Substitutions in a minibinder against alkylmercury lyase

The target is alkylmercury lyase from a Chloroflexota bacterium, possibly a single domain of it: MNDERAMERVWDARHFVYAFWVEHTHPPTVQDTANGLGIELESVRALYEELGKRHALLLMPGTHSIRMAWPFSGVPTGYRVRVGTQNYYANCAWDSFGIPAALHADAQIDAFCSNTQEPLHFTVRQGKISGDSAVIYFRIPFANWYDDLVFT

The starting binder, our first template, is: RDELTRMFDLLLELSERFVRREAERQGLDADTEPVPITLDEAADFFAHVASSDNPDETAAAGLAFIDQ

Structure prediction before any mutation:
């Protein structure tokens, strides 16, 4: 299989991961992705490892459990985003805004101030964010990520 | 088929560009430290980039907003 076909499989797996996460509110396990793509478990493990190397997702160290694919967190956090009946975890307040932005949907967001540990609440309605006044800290997760993404 | 993932990728890319611009304005190194952004600034950014469910329109709106 040439590099173009190998790359296509990697990005097909990535698309499945996001679609699954949106629908089910949690990352797909290796088994979930194997079932969804009709491929063997070991092939999915390899694809997850390749996605991690490319910074398309973050695996829990030493495992094939997905820790993060921006803006989603694969583990509970203090940043919970509700869209209709779906409840997602985000990695920070900025990521929390990214979920309704990407889905083009209204949302209710429960967060907290990292400095004071006070609970915060935001609403997204028709693209407008409102709520508690706050300073939001964003840490760029993958320094070379967007150079690769410009051409997708 | 791929528009959902394209939207997530684009929003991350635009977020990073916006944050790097804000870091430069504040004299911060975006590669080594979190960059503080007010709710008003974040709301303005997302209102511009979330104004369309079309990734190409989102890219154009986001780049125009960042470049101002």
């Amino acid at each position: 299989m040439n590099d173009e076909r190998a790359m296509e499989r990697v990005w097909d797996a990535r698309h499945f991961v996001y679609a699954f996460w949106v629908e089910h509110t949690h990352p797909p396990t290796v088994q979930d992705t194997a079932n969804g793509l009709g491929i063997e478990l070991e092939s999915v493990r390899a694809l997850y490892e390749e996605l991690g190397k490319r910074h398309a997702l973050l695996l829990m160290p030493g495992t094939h459990s997905i820790r993060m694919a921006w803006p989603f967190s694969g583990v509970p956090t203090g940043y919970r985003v509700r869209v209709g009946t779906q409840n997602y975890y985000a990695n920070c307040a900025w990521d929390s805004f990214g979920i309704p932005a990407a889905l083009h949907a209204d949302a209710q967001i429960d967060a907290f101030c990292s400095n004071t540990q006070e609970p915060l609440h935001f609403t997204v309605r028709q693209g407008k964010i409102s709520g508690d006044s706050a300073v939001i800290y964003f840490r760029i997760p993958f320094a070379n990520w967007y150079d690769d993404l410009v051409f997708t | 088929r791929d528009e959902l993932t394209r939207m997530f990728d684009l929003l991350l890319e635009l977020s990073e560009r916006f944050v790097r611009r804000e870091a430069e304005r504040q004299g911060l190194d975006a590669d080594t430290e979190p960059v503080p952004i007010t709710l008003d600034e974040a709301a303005d950014f997302f209102a511009h980039v979330a104004s369309s469910d079309n990734p190409d329109e989102t890219a154009a709106a986001g780049l125009a907003f960042i470049d101002q």

All structures here are computed rather than measured, so read every effect on binding as a prediction.

The predicted outcome of L4Y+L12T+F45Y is a loss of binding to the target. In the binder's first helix, Tyr4 keeps leucine's contact with target Val22 and adds Leu103, but Thr12 only grazes target Trp70 and loses Pro141. In the second helix, Tyr45 meets target Trp94 as phenylalanine did. Thinner nonpolar contact at position 12 may contribute, though the three effects cannot be separated.

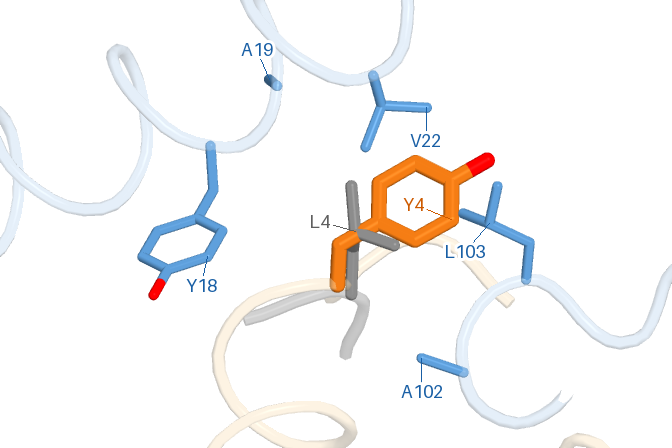
L4Y near target Tyr18, Val22 and Leu103, with the old side chain gray, the new one orange and target residues blue. In every panel, a dashed line is a polar contact in that particular model; the text counts only contacts that most of the models share.

Binding-wise, the L4F+L39E+F46S mutant is predicted to be severely impaired. It cannot be placed reliably on the target, so only the old contacts guide us. Binder Leu4 touches target Val22, Leu39 rests against Phe97 and Phe122, and Phe46 spans Trp94, Phe97, Gly98, Ala101 and Ile129. A charge and a small polar group probably suit this greasy surface poorly.

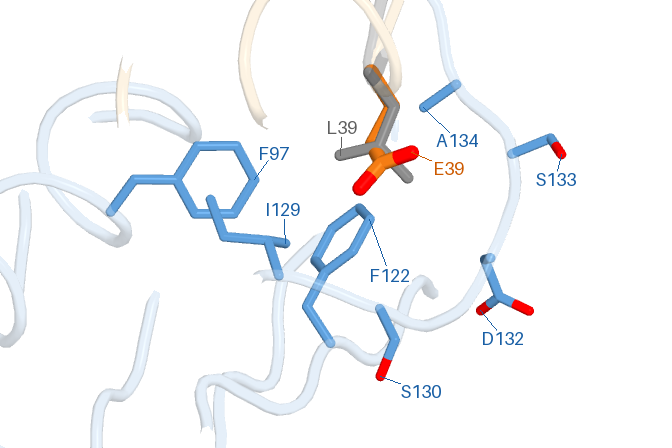
L39E near target Phe97, Phe122 and Ile129.

L39E alone on the target: probable impairment. Binder Glu39 retains the backbone hydrogen bond to target Ala134 and still touches Phe122, but loses Phe97. With the substitution isolated, we can infer that a carboxylate is a poor replacement for a hydrocarbon beside these aromatic rings.

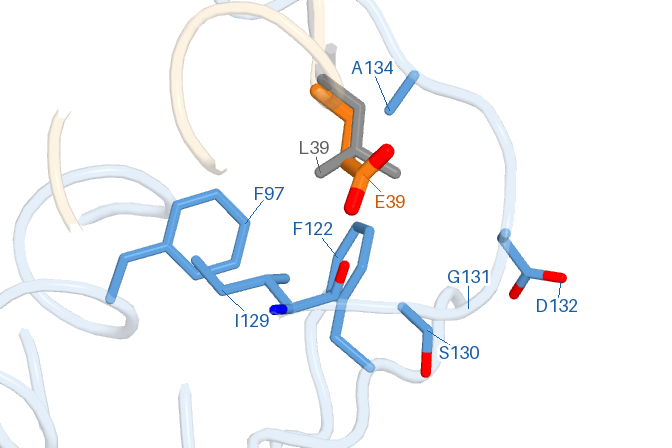
L39E near target Phe97, Phe122 and Ala134.

Upon D2L+I37E+L39M, the complex is predicted to form far less readily, and the binder's placement is uncertain. In the template, Asp2 only brushes target His15, while Ile37, on the binder's strand, touches target Trp94 and pairs its backbone with Ile136. Burying a charge there is a plausible cause, but methionine's own effect at position 39 remains unknown.

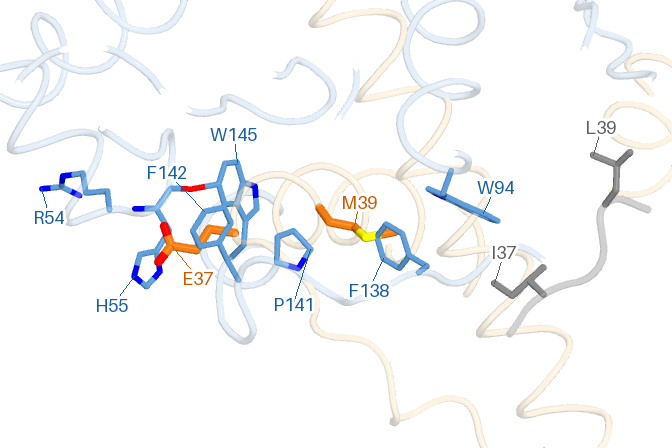
I37E and L39M laid onto the template's pose, with target Trp94 and Phe138 among the residues drawn.

The E13P+L39G+A50V change seems, in the model, to hurt badly. Binder Gly39 keeps the backbone bond to target Ala134 but has no side chain to offer Phe97 and Phe122. Binder Val50 preserves alanine's contacts with target Ala101 and His104. Position 13 has no stable target contact before or after, yet proline could disrupt the first helix, so both packing and folding may suffer.

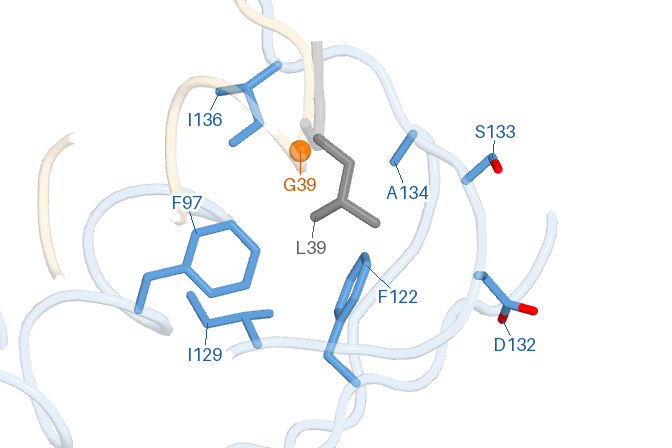
L39G near target Phe97, Phe122 and Ala134.

The computed outcome of F18Y+F45H+D53E is weaker binding. Binder positions 18 and 45 still touch target Trp94, and loop position 53 still touches target His104. The contacts do not explain the loss, although more polar rings may be less comfortable against tryptophan.

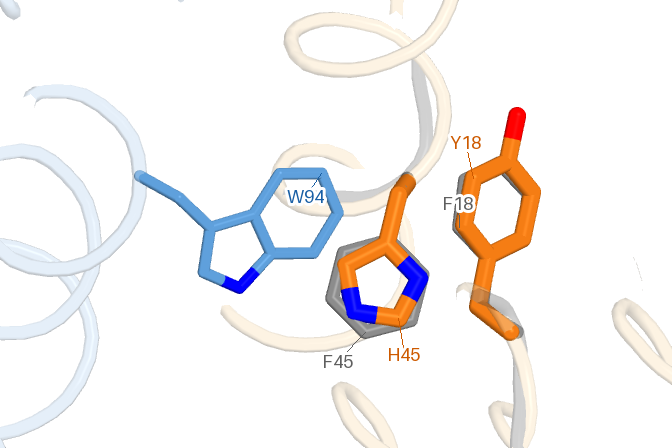
F18Y and F45H beside target Trp94.

For binding, the R17M+P34Y+A42Q mutant is expected to be greatly impaired. Binder position 17 has no lasting target contact with either side chain. In the loop before the binder's strand, Tyr34 keeps target Arg139 and trades Tyr137 for Phe138. Binder Gln42 sits against target Trp94 and Phe97, where a long polar side chain may fit less well than alanine's methyl group.

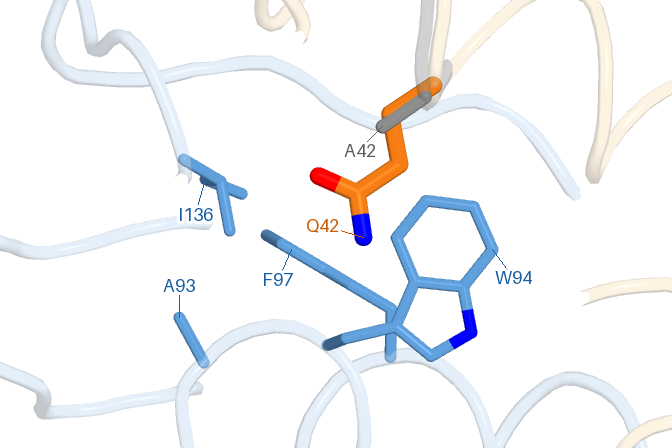
A42Q near target Trp94, Phe97 and Ile136.

L4A+E16G+F45I on the target: probable severe impairment, with no trustworthy model of the complex. The original binder residues touch target Val22, Ile140 and Trp94, respectively. All three replacements are smaller, and glycine also tends to destabilize helices, so lost surface and a looser fold are both possible.

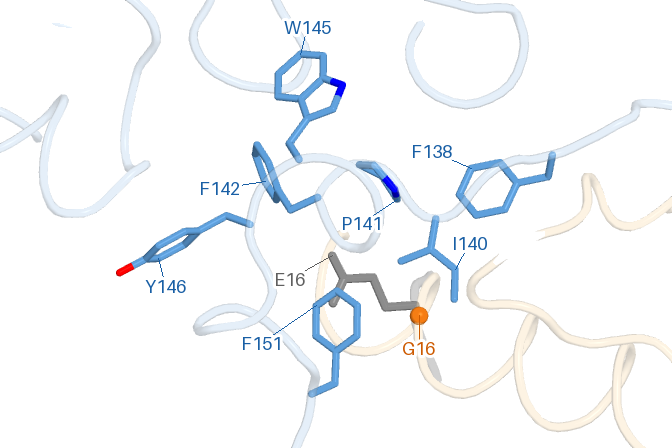
E16G near target Phe138, Ile140 and Tyr146.

Upon L39I, the complex is predicted to form more readily. Binder Ile39 keeps target Phe97, Phe122 and the backbone bond to Ala134, and now also nestles against Ala134 and Ile136. Nearby, binder Ala43 gains target Ile129. Isoleucine is as hydrophobic as leucine but branches closer to the backbone, a shape that apparently fills this pocket better. This mutant becomes the template.

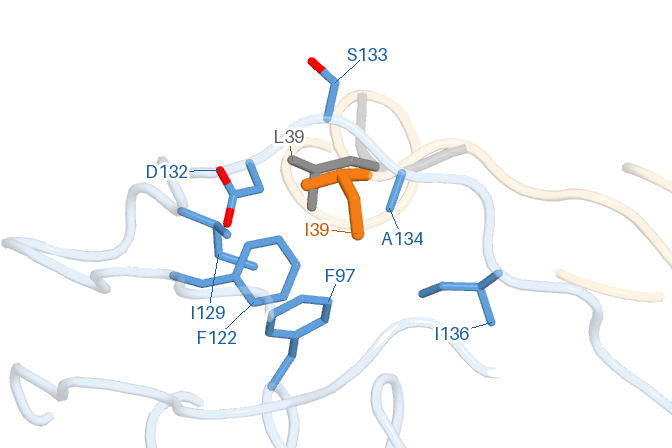
L39I near target Phe97, Phe122, Ala134 and Ile136.

The F18L+T32P+A50D change seems to hurt predicted binding greatly. Binder Leu18 still meets target Trp94, but binder Ile37 no longer does. Pro32 loses the binder loop's backbone hydrogen bond to target Arg139. Binder Asp50 hydrogen-bonds to target His104 and touches Gly127, but leaves Ala101. These polar contacts may be poor payment for the nonpolar ones lost.

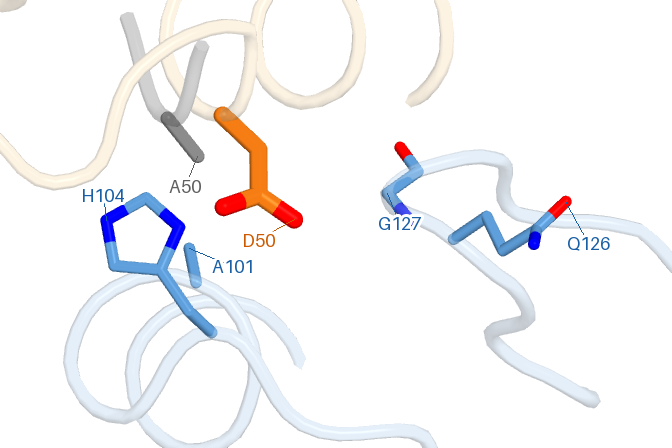
A50D near target Ala101, His104 and Gly127.

The modeled outcome of A30P+P36A+I39L is a loss of binding. Binder position 30 shifts its marginal contact from target Ile140 to Pro141, and Ala36 touches target Tyr137 as proline did. Binder Leu39 gains target Ile129 but gives up the snug fit against Ala134 and Ile136. This agrees with the preference for isoleucine, though the other substitutions may contribute.

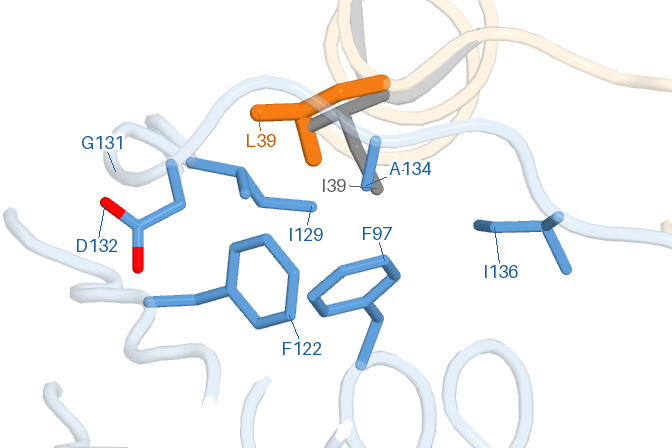
I39L near target Phe97, Phe122, Ile129 and Ile136.

In binding terms, the M7W+D9E+T32Q mutant is predicted to be heavily impaired. In the binder's first helix, Trp7 keeps target Ala102 and reaches His104, while Glu9 preserves the salt bridge to target Arg14. However, binder Ala50 loses its backbone bond to His104, perhaps crowded out by the tryptophan, and binder Gln32 loses the bond to target Arg139.

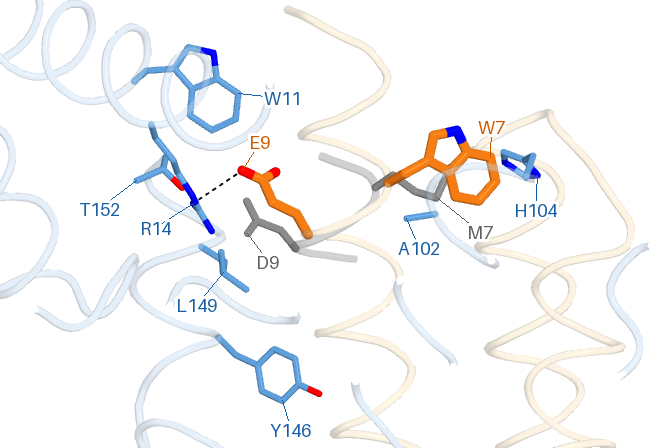
M7W and D9E near target Arg14, Ala102 and His104.

L12A+P34E+F46L on the target: a large probable impairment. Binder Ala12 still touches target Trp70, and Glu34 adds target Arg139 to the template's Tyr137 contact. Binder Leu46 retains only target Phe97, losing Trp94, Gly98, Ala101 and Ile129. The likeliest explanation is that leucine cannot cover the patch spanned by a broad, flat ring.

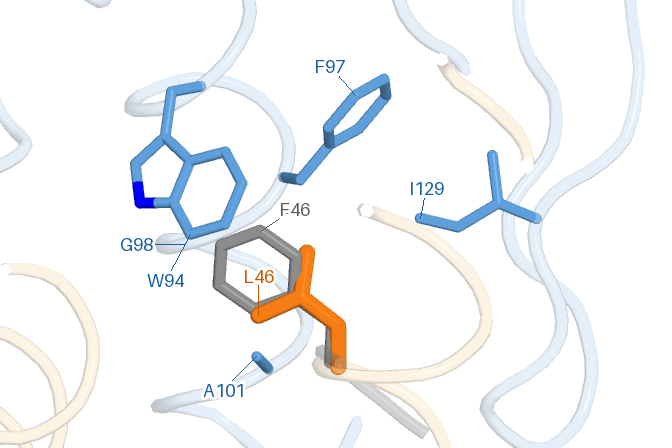
F46L near target Trp94, Phe97, Gly98, Ala101 and Ile129.

Upon R1S+E16V+P34E, the complex is expected to form more readily. Binder Ser1 keeps its backbone bond to target His15 while shedding arginine's packing there. Where glutamate only skimmed target Ile140, binder Val16 settles against it and Tyr146. Binder Glu34 again reaches target Arg139. A nonpolar residue at 16 and an acid near arginine could both help, but neither is tested alone. All three substitutions enter the template.

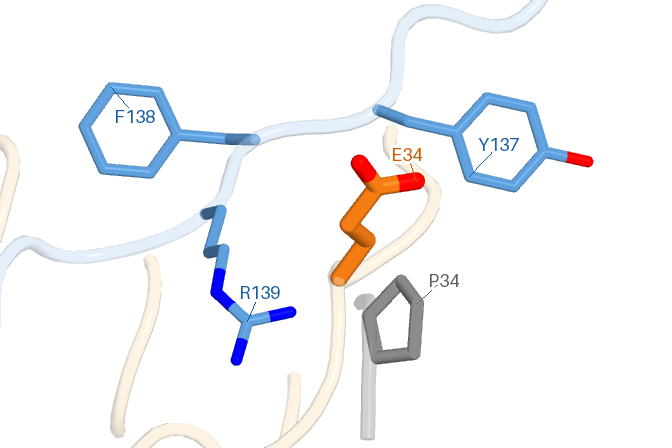
P34E near target Tyr137, Phe138 and Arg139.

The D9R+V35D+A50L change seems to hurt sharply in the prediction. Binder Arg9 replaces the salt bridge to target Arg14 with two neighboring positive charges, which should repel. Binder Asp35 keeps its backbone pairing with target Phe138, though aspartate generally favors strands less than valine. Binder Leu50 touches target Ala101 and His104 but loses the backbone bond to the latter. The charge reversal is the clearest suspect.

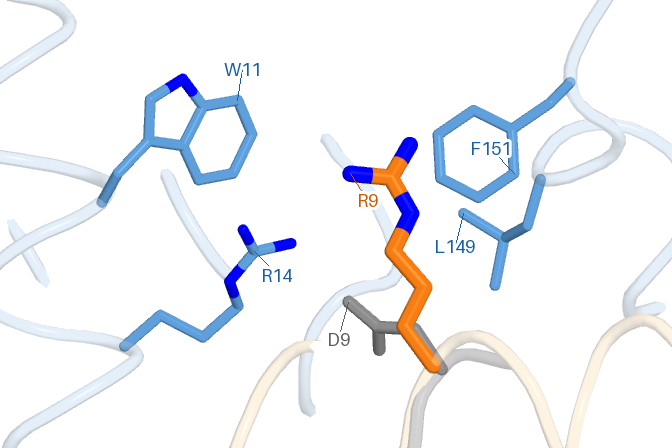
D9R near target Trp11 and Arg14.

The predicted outcome of L12A+N54D+A61I is a gain in binding. Binder Ala12 keeps target Trp70 and adds Tyr146, binder Leu14 gains target Phe151, and Val16 trades target Ile140 for Trp145. The smaller residue may let the target's C-terminal tail lie closer. Binder positions 54, in a loop, and 61, in the third helix, have no persistent target contact before or after, but could act through the fold. All three substitutions are kept. Since both L12A and P34E appear in improved mutants, F46L looks more firmly responsible for their earlier joint loss.

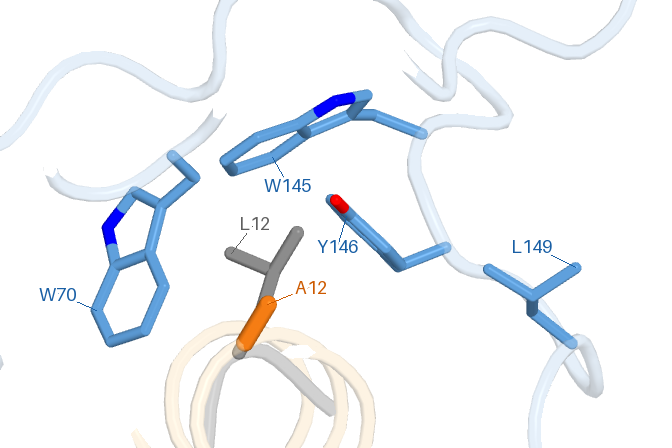
L12A near target Trp70, Trp145 and Tyr146.

The best design carries R1S+L12A+E16V+P34E+L39I+N54D+A61I. It is predicted to bind far better than the starting binder, with a confidently modeled interface.

Its sequence is: SDELTRMFDLLAELSVRFVRREAERQGLDADTEEVPITIDEAADFFAHVASSDDPDETAAIGLAFIDQ

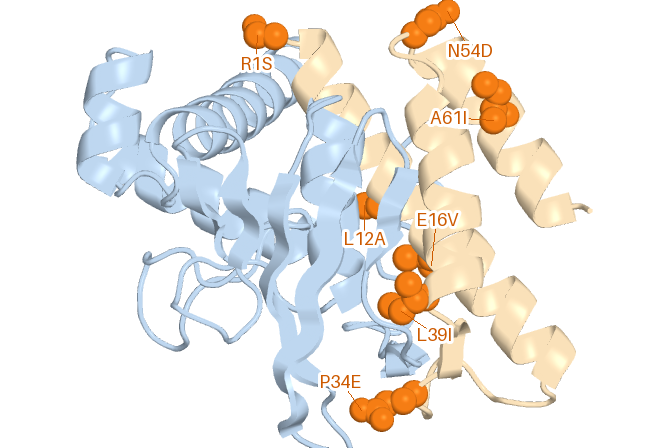
The final complex, with the target pale blue, the binder pale orange and the substituted side chains as orange spheres.

The predictions favor a binder that covers the target's hydrophobic face around Trp94 and Phe97. That means phenylalanine at binder position 46, isoleucine at 39, nonpolar residues at 18, 37 and 45, and probably small ones at 42 and 50. Only position 39 is tested in isolation, so the other preferences are less certain. Backbone hydrogen bonds from binder positions 35, 37 and 39 to target Phe138, Ile136 and Ala134 hold the strand edge.

Along the binder's first helix, the models favor nonpolar Leu4, Phe8 and Leu11 over target Val22, Trp70 and Ala102, and accommodate alanine at 12 and valine at 16 beside the target's tail. There, binder Leu10, Leu14 and Leu63 meet target Phe151, while binder Arg17 and Arg20 form salt bridges with target Asp148 and Asp147. Acids at binder positions 9 and 34 suit target Arg14 and Arg139. The predictions argue against charges in the hydrophobic patch, a positive residue facing Arg14, shrinking binder positions 39 or 46, and proline or glycine within the first helix.